# Redesigning a nanobody against a DUF503 domain-containing protein

The target was a DUF503 domain-containing protein from a Latescibacteria bacterium: MIVASLRVEILLPGCASLKQKRFVLASLKARLRNRFNVSVCENDFQDKWQRSELAVAAAATDMRGARTVSDQVLEFLEREPRIVLCGHERNFY

The starting binder was a nanobody of 113 residues: QVQLQESGGGLVQAGGSLRLSCAASGNIFSDYENGWYRQAPGKEREFVAAIKRSGITNYADSVKGRFTISRDNAKNTVYLQMNSLKPEDTAVYYCASYYVSYWGQGTQVTVSS

In silico complex, binder last:
């Protein structure tokens, strides 16, 4: 068993309130959970309108599976027009 | 090792225009979201503009409508067209890619009133 861990820093330039940010993040978290077998939470910047850090974790049977699912999560987030990817940290356990 | 090189900064009067360029030593811009950030003296580095692999763009509120990010994949270059410049836009401008650990040295933009 390998666990893929992602910490992804994002910007939300179109958000003008915490309410708007929470709406966008709720949508992203739900779509991540529905599309991938992952756990996801907001790990930092909860008080910022236009900034967040998402933590995503996935279990896989081997390293190839862990890389594949984490790559797919990053690709999904890169395609999201309402966010900007600022960086990420990926670890495998 | 990939290197990013910014150019096109300078001194300009308020209301003027500049175009910044960012060239990479590898074909990284077509594979990743690319962006421009800036840092004024005594302030944190802030987001300016980004362009996704798909071509979708995002801008900070302070520059929306005045700045345009674009990319030429054939030249492996990202541009920032800056119009209607204000003294508040004075900063060192950096380009970045999210899978490249280097920021360039930056290019100084100074807008006089």
């Amino acid at each position: 068993m390998i666990v893929a861990s992602l910490r992804v820093e994002i910007l939300l330039p179109g958000c003008a309130s915490l309410k708007q940010k929470r709406f966008v993040l709720a949508s992203l978290k739900a779509r991540l959970r529905n599309r991938f077998n992952v756990s996801v939470c907001e790990n930092d910047f909860q008080d910022k309108w236009q900034r967040s850090e998402l933590a995503v974790a996935a279990a896989a049977t081997d390293m190839r599976g862990a890389r594949t699912v984490s790559d797919q999560v990053l690709e999904f987030l890169e395609r999201e027009p309402r966010i900007v990817l600022c960086g990420h940290e990926r670890n495998f356990y | 090792q990939v290197q990013l090189q910014e150019s096109g900064g300078g001194l300009v009067q308020a209301g003027g225009s500049l175009r910044l360029s960012c060239a990479a030593s590898g074909n990284i811009f077509s594979d990743y979201e690319n962006g421009w950030y800036r840092q004024a003296p005594g302030k944190e580095r802030e987001f300016v503009a980004a362009i996704k692999r798909s071509g979708i763009t995002n801008y900070a509120d302070s520059v929306k409508g005045r700045f345009t990010i674009s990319r030429d994949n054939a030249k492996n270059t990202v541009y920032l067209q800056m119009n209607s410049l204000k003294p508040e836009d004075t900063a060192v401008y950096y380009c970045a890619s999210y899978y490249v650990s280097y920021w360039g040295q930056g290019t100084q933009v100074t807008v006089s009133s």

Residues are numbered sequentially along each chain, not by an antibody numbering scheme. All structures and outcomes were computed, with each effect judged by comparing predicted interfaces, and none was measured.

The target site spanned a helix carrying L74, E78 and R79, a loop through E80, P81 and I83, and a strand from V84 to H88, with L11 and P13 alongside. It offered both nonpolar side chains and exposed backbone groups. The nanobody met it with its three binding loops (CDR1, CDR2 and CDR3) and with framework residue F47, which lay against target L11, P13 and V84.

Every replacement below was made in the binder. Each variant was built from the running best, initially the starting design, and compared with it.

## Variant 1: Y98W and S101Q

The CDR3 replacements Y98W and S101Q improved predicted binding. Y98 had rested against target L85 alone, whereas the larger W98 ring reached L74, L85, C86 and H88. S101 had made no lasting contact, but Q101 formed a hydrogen bond to the backbone of target H88.

Broader nonpolar coverage and a longer polar side chain both plausibly suited this stretch of strand, although their contributions could not be separated. Both replacements were carried forward.

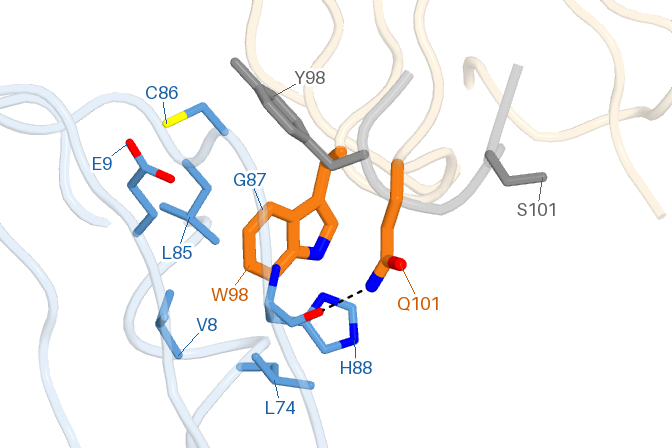
Y98W and S101Q beside target L74, L85, C86 and H88, with old side chains in gray, new ones in orange and target residues in blue. Only one of the repeated predictions is pictured each time, with dashes for its possible hydrogen bonds; only those that persist from model to model count as bonds in the text.

## Variant 2: I56R

With I56R in CDR2, predicted binding was greatly reduced. I56 had lain against the ring of target P81, and with arginine there the model could no longer place the binder reliably. A long, charged side chain was probably a poor partner for this small nonpolar surface. I56 was retained.

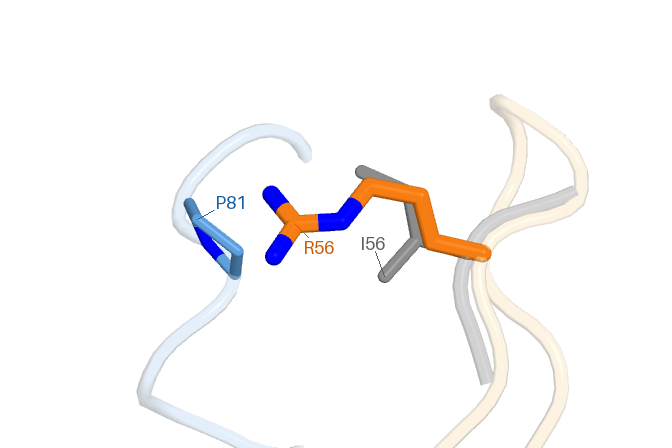
I56R near target P81, with the variant laid onto the earlier design's pose.

## Variant 3: N34S

Predicted binding was improved by N34S in CDR1. Neither asparagine nor serine held a steady contact with the target, but the backbone of binder W98 gained a hydrogen bond to target H88. The smaller residue may have let CDR3 settle differently, an indirect effect. S34 joined the running best.

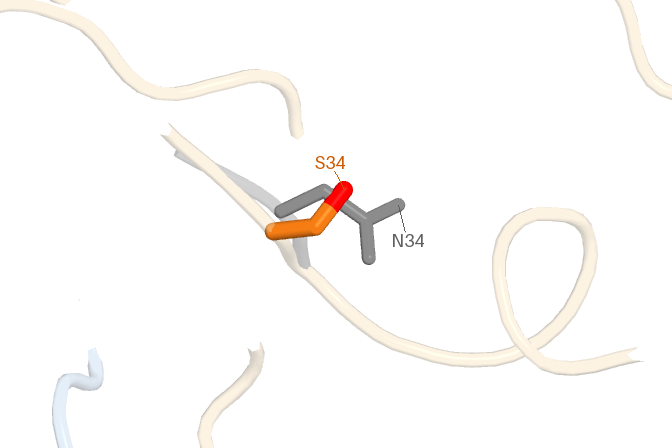
N34S, with no target residue close enough to be drawn.

## Variant 4: D31S and Y59F

Combining D31S in CDR1 with Y59F in CDR2 improved predicted binding. Position 31 made no regular contact in either form, and position 59 only grazed target P13, with or without its hydroxyl group. The contacts did not explain the gain, and neither replacement was tested alone. Both were kept.

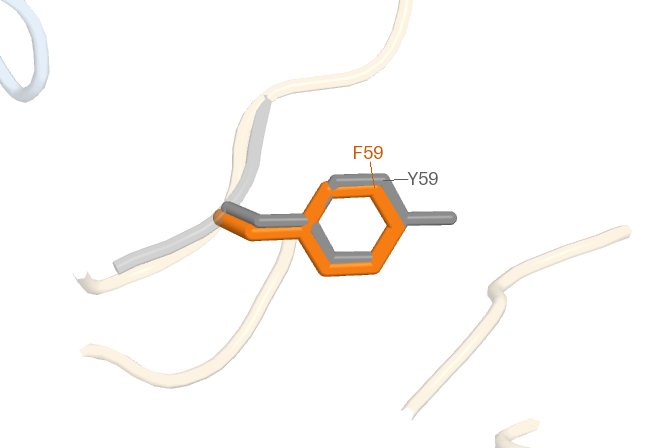
Y59F, with no target residue near enough to appear.

## Variant 5: E33F and Y99N

E33F in CDR1, together with Y99N in CDR3, reduced predicted binding. Binder E33 had fitted against target E78 and V84, hydrogen bonding to the backbone of L85 and, through its own backbone, to E78. F33 kept none of these contacts, while N99 merely brushed target H88, where Y99 had made no steady contact.

Elsewhere, binder I56 and N58 lost hold of target P81, and W98 left C86. Binder S34 gained contact with C86 and R53 formed a salt bridge with target E75, but these did not compensate. Phenylalanine cannot supply glutamate's side-chain hydrogen bond, which may account for part of the loss. Neither replacement was kept.

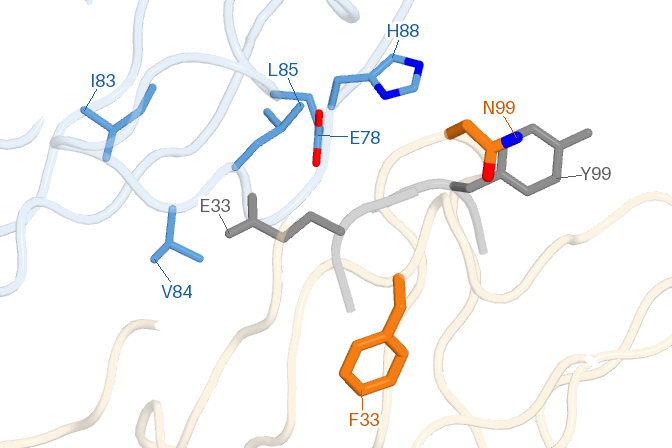
E33F and Y99N with target E78, V84, L85 and H88.

## Variant 6: Y99N and V100P

The CDR3 pair Y99N and V100P sharply reduced predicted binding. Neither original residue had a stable target contact; N99 now skimmed target L74 and H88, and P100 stayed clear. The main changes lay elsewhere: binder Q101 lost its hydrogen bonds to target H88 and F47 left P13, although binder D61 gained a hydrogen bond to target Q50.

Proline restricts the backbone, so the pair may have bent CDR3 away from its earlier shape. The running best stood.

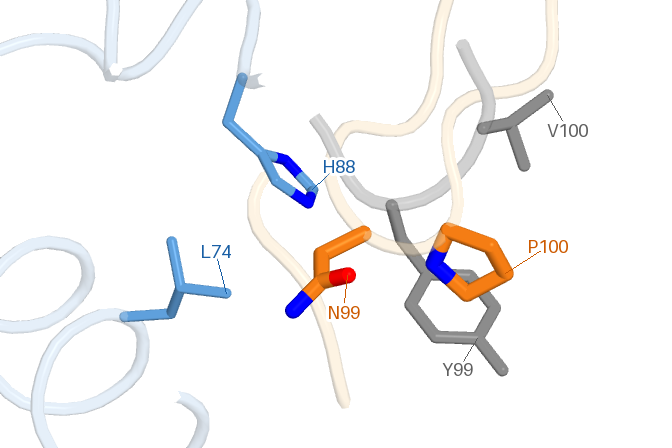
Y99N and V100P near target L74 and H88.

## Variant 7: Y32H and I56P

Predicted binding was reduced when Y32H in CDR1 accompanied I56P in CDR2. H32 made the same marginal contact with target E78 as Y32, and P56 still lay against target P81. The contacts therefore gave no explanation, though either replacement could have altered the shape of its loop. Both were dropped.

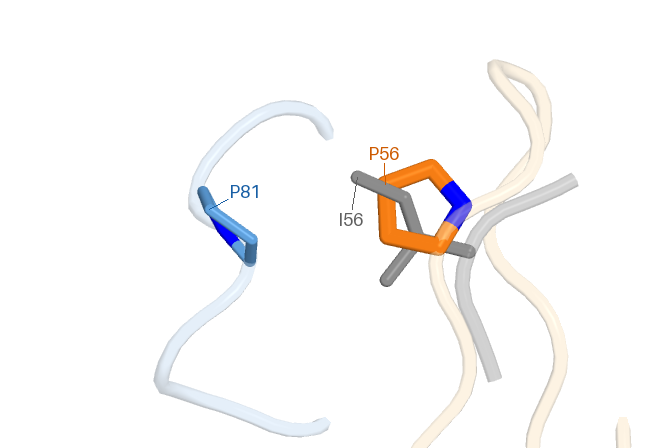
I56P beside target P81.

## Variant 8: Y32L and R53L

A large reduction in predicted binding followed Y32L in CDR1 and R53L in CDR2. Position 32 remained at the fringe of target E78. L53 preserved the hydrogen bond from its backbone to E78, added nonpolar contact there, and removed a positive charge from near target R79.

Those local changes looked harmless, but binder Q101 lost its close fit and a hydrogen bond to target H88, against which Y99 now rested. Relieving a like-charge pairing was evidently not enough, and the variant was set aside.

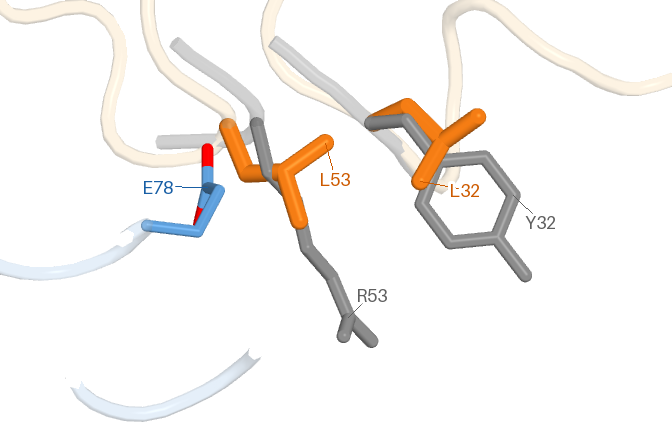
R53L and Y32L next to target E78.

## Variant 9: E33L and N58I

Pairing E33L in CDR1 with N58I in CDR2 strongly reduced predicted binding. L33 lost the contacts that glutamate had made with target E78, V84 and L85. I58 still touched target P13 and V84 but lacked asparagine's hydrogen bond to the P81 backbone.

Binder K52 and I56 also slipped off P81, and W98 off C86, while R53 gained contact with target E78 and Q101 with G87. Nonpolar side chains of similar size apparently could not stand in for polar ones that bonded to the target backbone. E33 and N58 stayed.

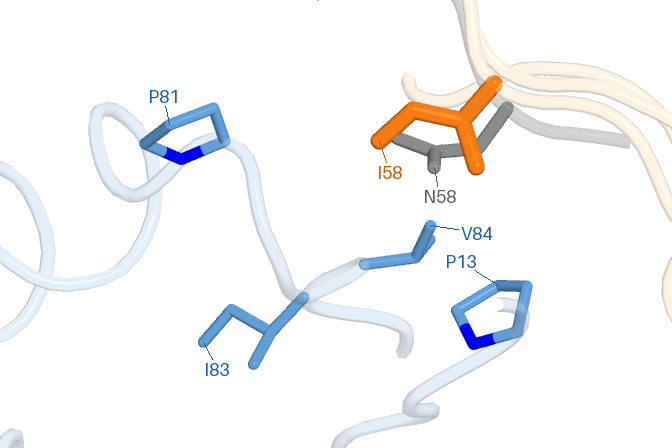
N58I among target P13, P81, I83 and V84.

## Variant 10: E33R and A50R

E33R in CDR1 and A50R in CDR2 left predicted binding greatly reduced. Both original residues had sat against target V84, and the variant had no dependable modelled position on the target.

Reversing the charge at position 33 might seem attractive beside target E78. However, arginine cannot accept hydrogen bonds as glutamate does, and it is far bulkier than the alanine at position 50. Lost bonding or crowding could each have been responsible. The pair was discarded.

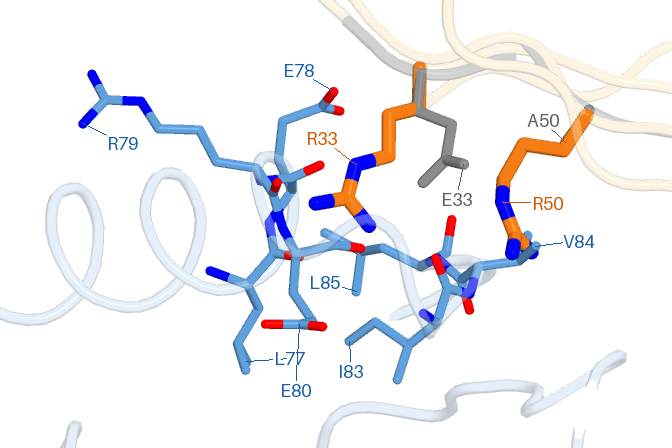
E33R and A50R near target E78, V84 and L85, with the variant superimposed on the earlier design's pose.

## Variant 11: E33M and Q101S

Predicted binding was much reduced with E33M in CDR1 and Q101S in CDR3. M33 lay against target E78, V84 and L85 but made none of the hydrogen bonds seen with E33. The return to serine at position 101 removed the hydrogen bonds and close contact with target H88, presumably because serine was too short.

Binder K52 and I56 also lost their fit against target P81, and N58 against P13. With polar contacts gone from two places, neither replacement could be blamed alone, and neither was kept.

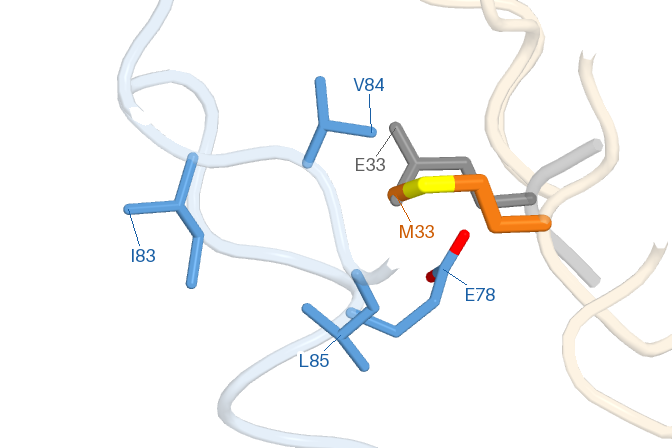
E33M against target E78, I83, V84 and L85.

## Variant 12: Y32Q and N58A

The combination of Y32Q in CDR1 and N58A in CDR2 reduced predicted binding considerably. Q32, like tyrosine, scarcely reached target E78. A58 lost the hydrogen bond to the target P81 backbone and made only faint contact with P13 and V84, while binder E33 gained contact with target L85.

Alanine's lack of both reach and an amide group was a plausible cause, though a cost from Y32Q could not be excluded. The running best was unchanged.

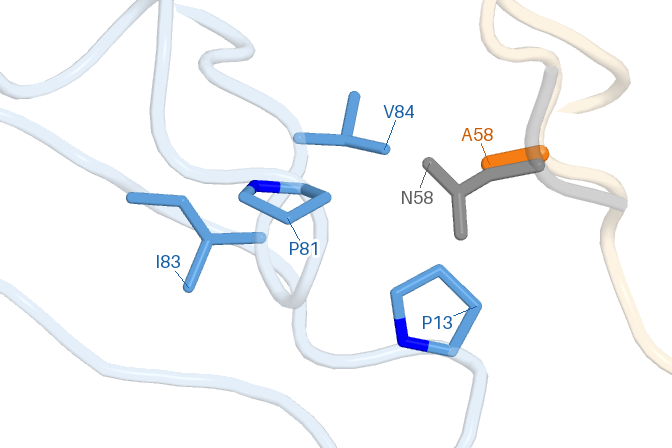
N58A facing target P13, P81, I83 and V84.

## Variant 13: E33D and K52R

E33D in CDR1 with K52R in CDR2 severely reduced predicted binding. Binder K52 had lain along target E80 and P81 and donated hydrogen bonds to the backbones of E78, E80 and I83, while E33 had bonded to the L85 backbone. The variant could not be positioned with any certainty.

Both replacements conserved charge, which suggested that geometry mattered. Aspartate is shorter than glutamate, and arginine's flat tip differs from lysine's compact ammonium group. Neither was carried forward.

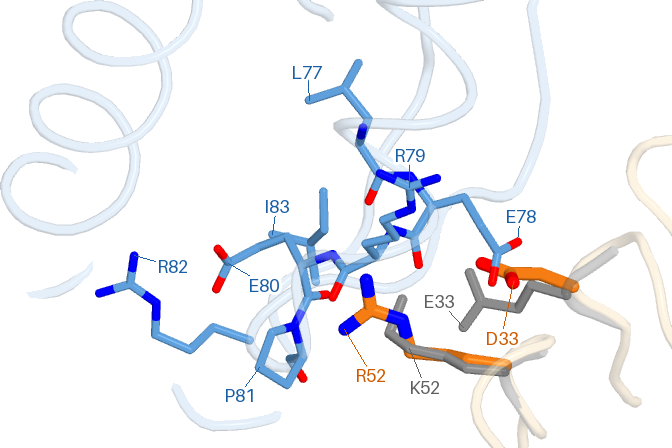
K52R and E33D near target E78, E80, P81 and I83, with the variant overlaid on the earlier design's pose.

## Variant 14: V100P

On its own, V100P in CDR3 reduced predicted binding. Neither valine nor proline made steady target contact, yet neighboring Q101 lost its close fit and a hydrogen bond to target H88. Binder Y99 gained contact with target L74.

This supported an effect of proline on loop shape. The loss was smaller than in variant 6, suggesting that Y99N had added to the cost there. V100 was retained.

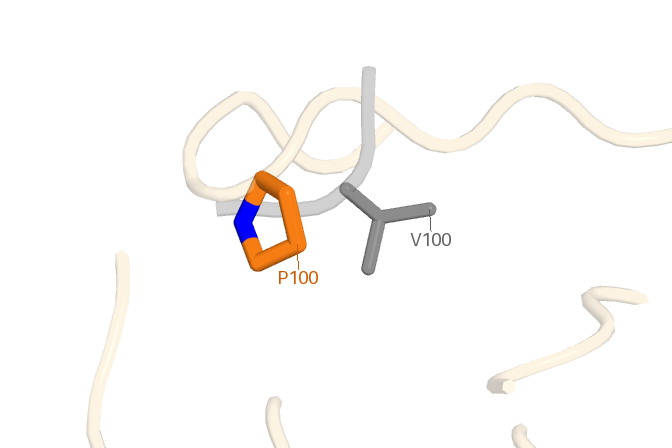
V100P, with no target residue within drawing range.

## Variant 15: K52L

The single CDR2 replacement K52L greatly reduced predicted binding. Leucine could not reproduce the hydrogen bonds from lysine to the backbones of target E78, E80 and I83, and no trustworthy arrangement of the complex emerged.

This isolated the importance of K52. Its ammonium group probably suited the backbone carbonyls gathered where the target helix ended. Lysine stayed in place.

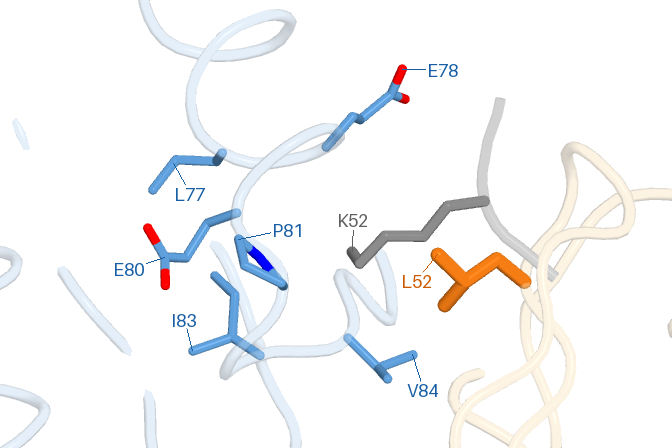
K52L beside target E78, E80, P81 and I83.

## Variant 16: Y32D and E33R

With the CDR1 replacements Y32D and E33R, predicted binding was heavily reduced. Y32 had only grazed target E78, whereas E33 had engaged E78, V84 and L85. As in variant 10, which shared E33R, the binder's placement became too uncertain to read contacts from. Loss of E33 was a likely cause, although D32 also brought a negative charge toward target E78. Both replacements were rejected.

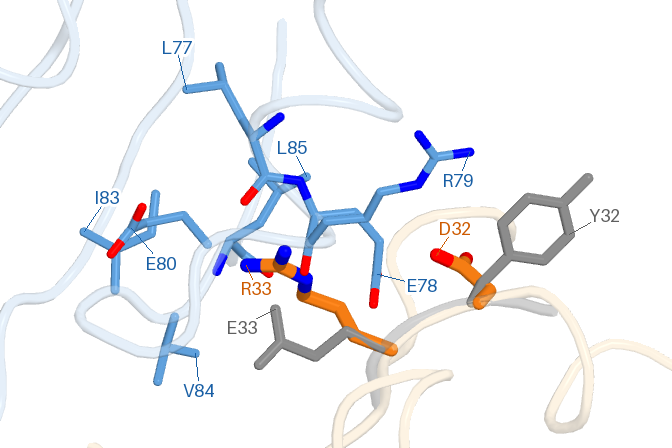
E33R and Y32D near target E78, V84 and L85, with the variant placed on the earlier design's pose.

## The final design

The best design overall was variant 4, carrying D31S, N34S, Y59F, Y98W and S101Q: QVQLQESGGGLVQAGGSLRLSCAASGNIFSSYESGWYRQAPGKEREFVAAIKRSGITNFADSVKGRFTISRDNAKNTVYLQMNSLKPEDTAVYYCASWYVQYWGQGTQVTVSS

Its predicted binding was greatly improved over the start, and its interface was modelled with moderate confidence.

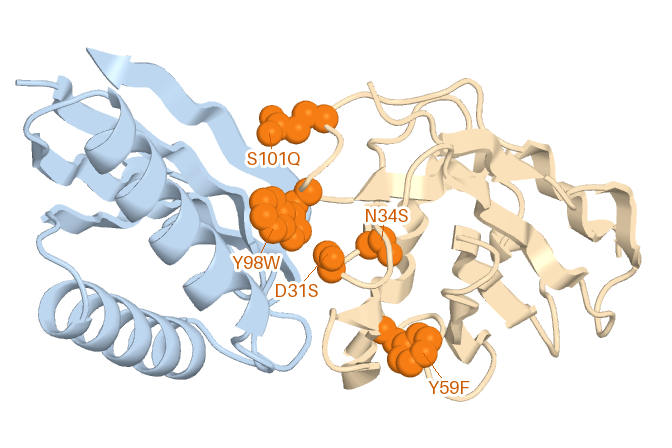
The whole final complex, with the target in pale blue, the binder in pale orange and side chains that differ from the start as orange spheres.

## What this target wants from a binder

The predictions favored polar side chains able to reach the target's backbone: binder K52 for E78, E80 and I83, E33 for L85, N58 for P81, and Q101 for H88. The evidence was most direct for K52, since the others were only changed in pairs. Every variant lacking E33 had reduced predicted binding, despite that residue's closeness to the like-charged target E78.

Around these hydrogen bonds, the favored design used nonpolar contacts. Binder W98 spread a broad ring over target L74, E78, L85, C86 and H88, and framework Y37 met C86. F47 covered target L11, P13 and V84, the small A50 sat against V84, and I56 rested on P81. Away from direct contact, the predictions preferred serine at binder position 34 and the S31 and F59 pair.

They disfavored leucine at binder position 52, arginine at 56 and proline at 100. With less certainty, they also argued against replacing Y32 or Y99, adding bulk at 50, or putting leucine at 53. Above all, they favored preserving the length and hydrogen-bonding groups of the side chains that met the target backbone, for which similar charge or size appeared to be no substitute.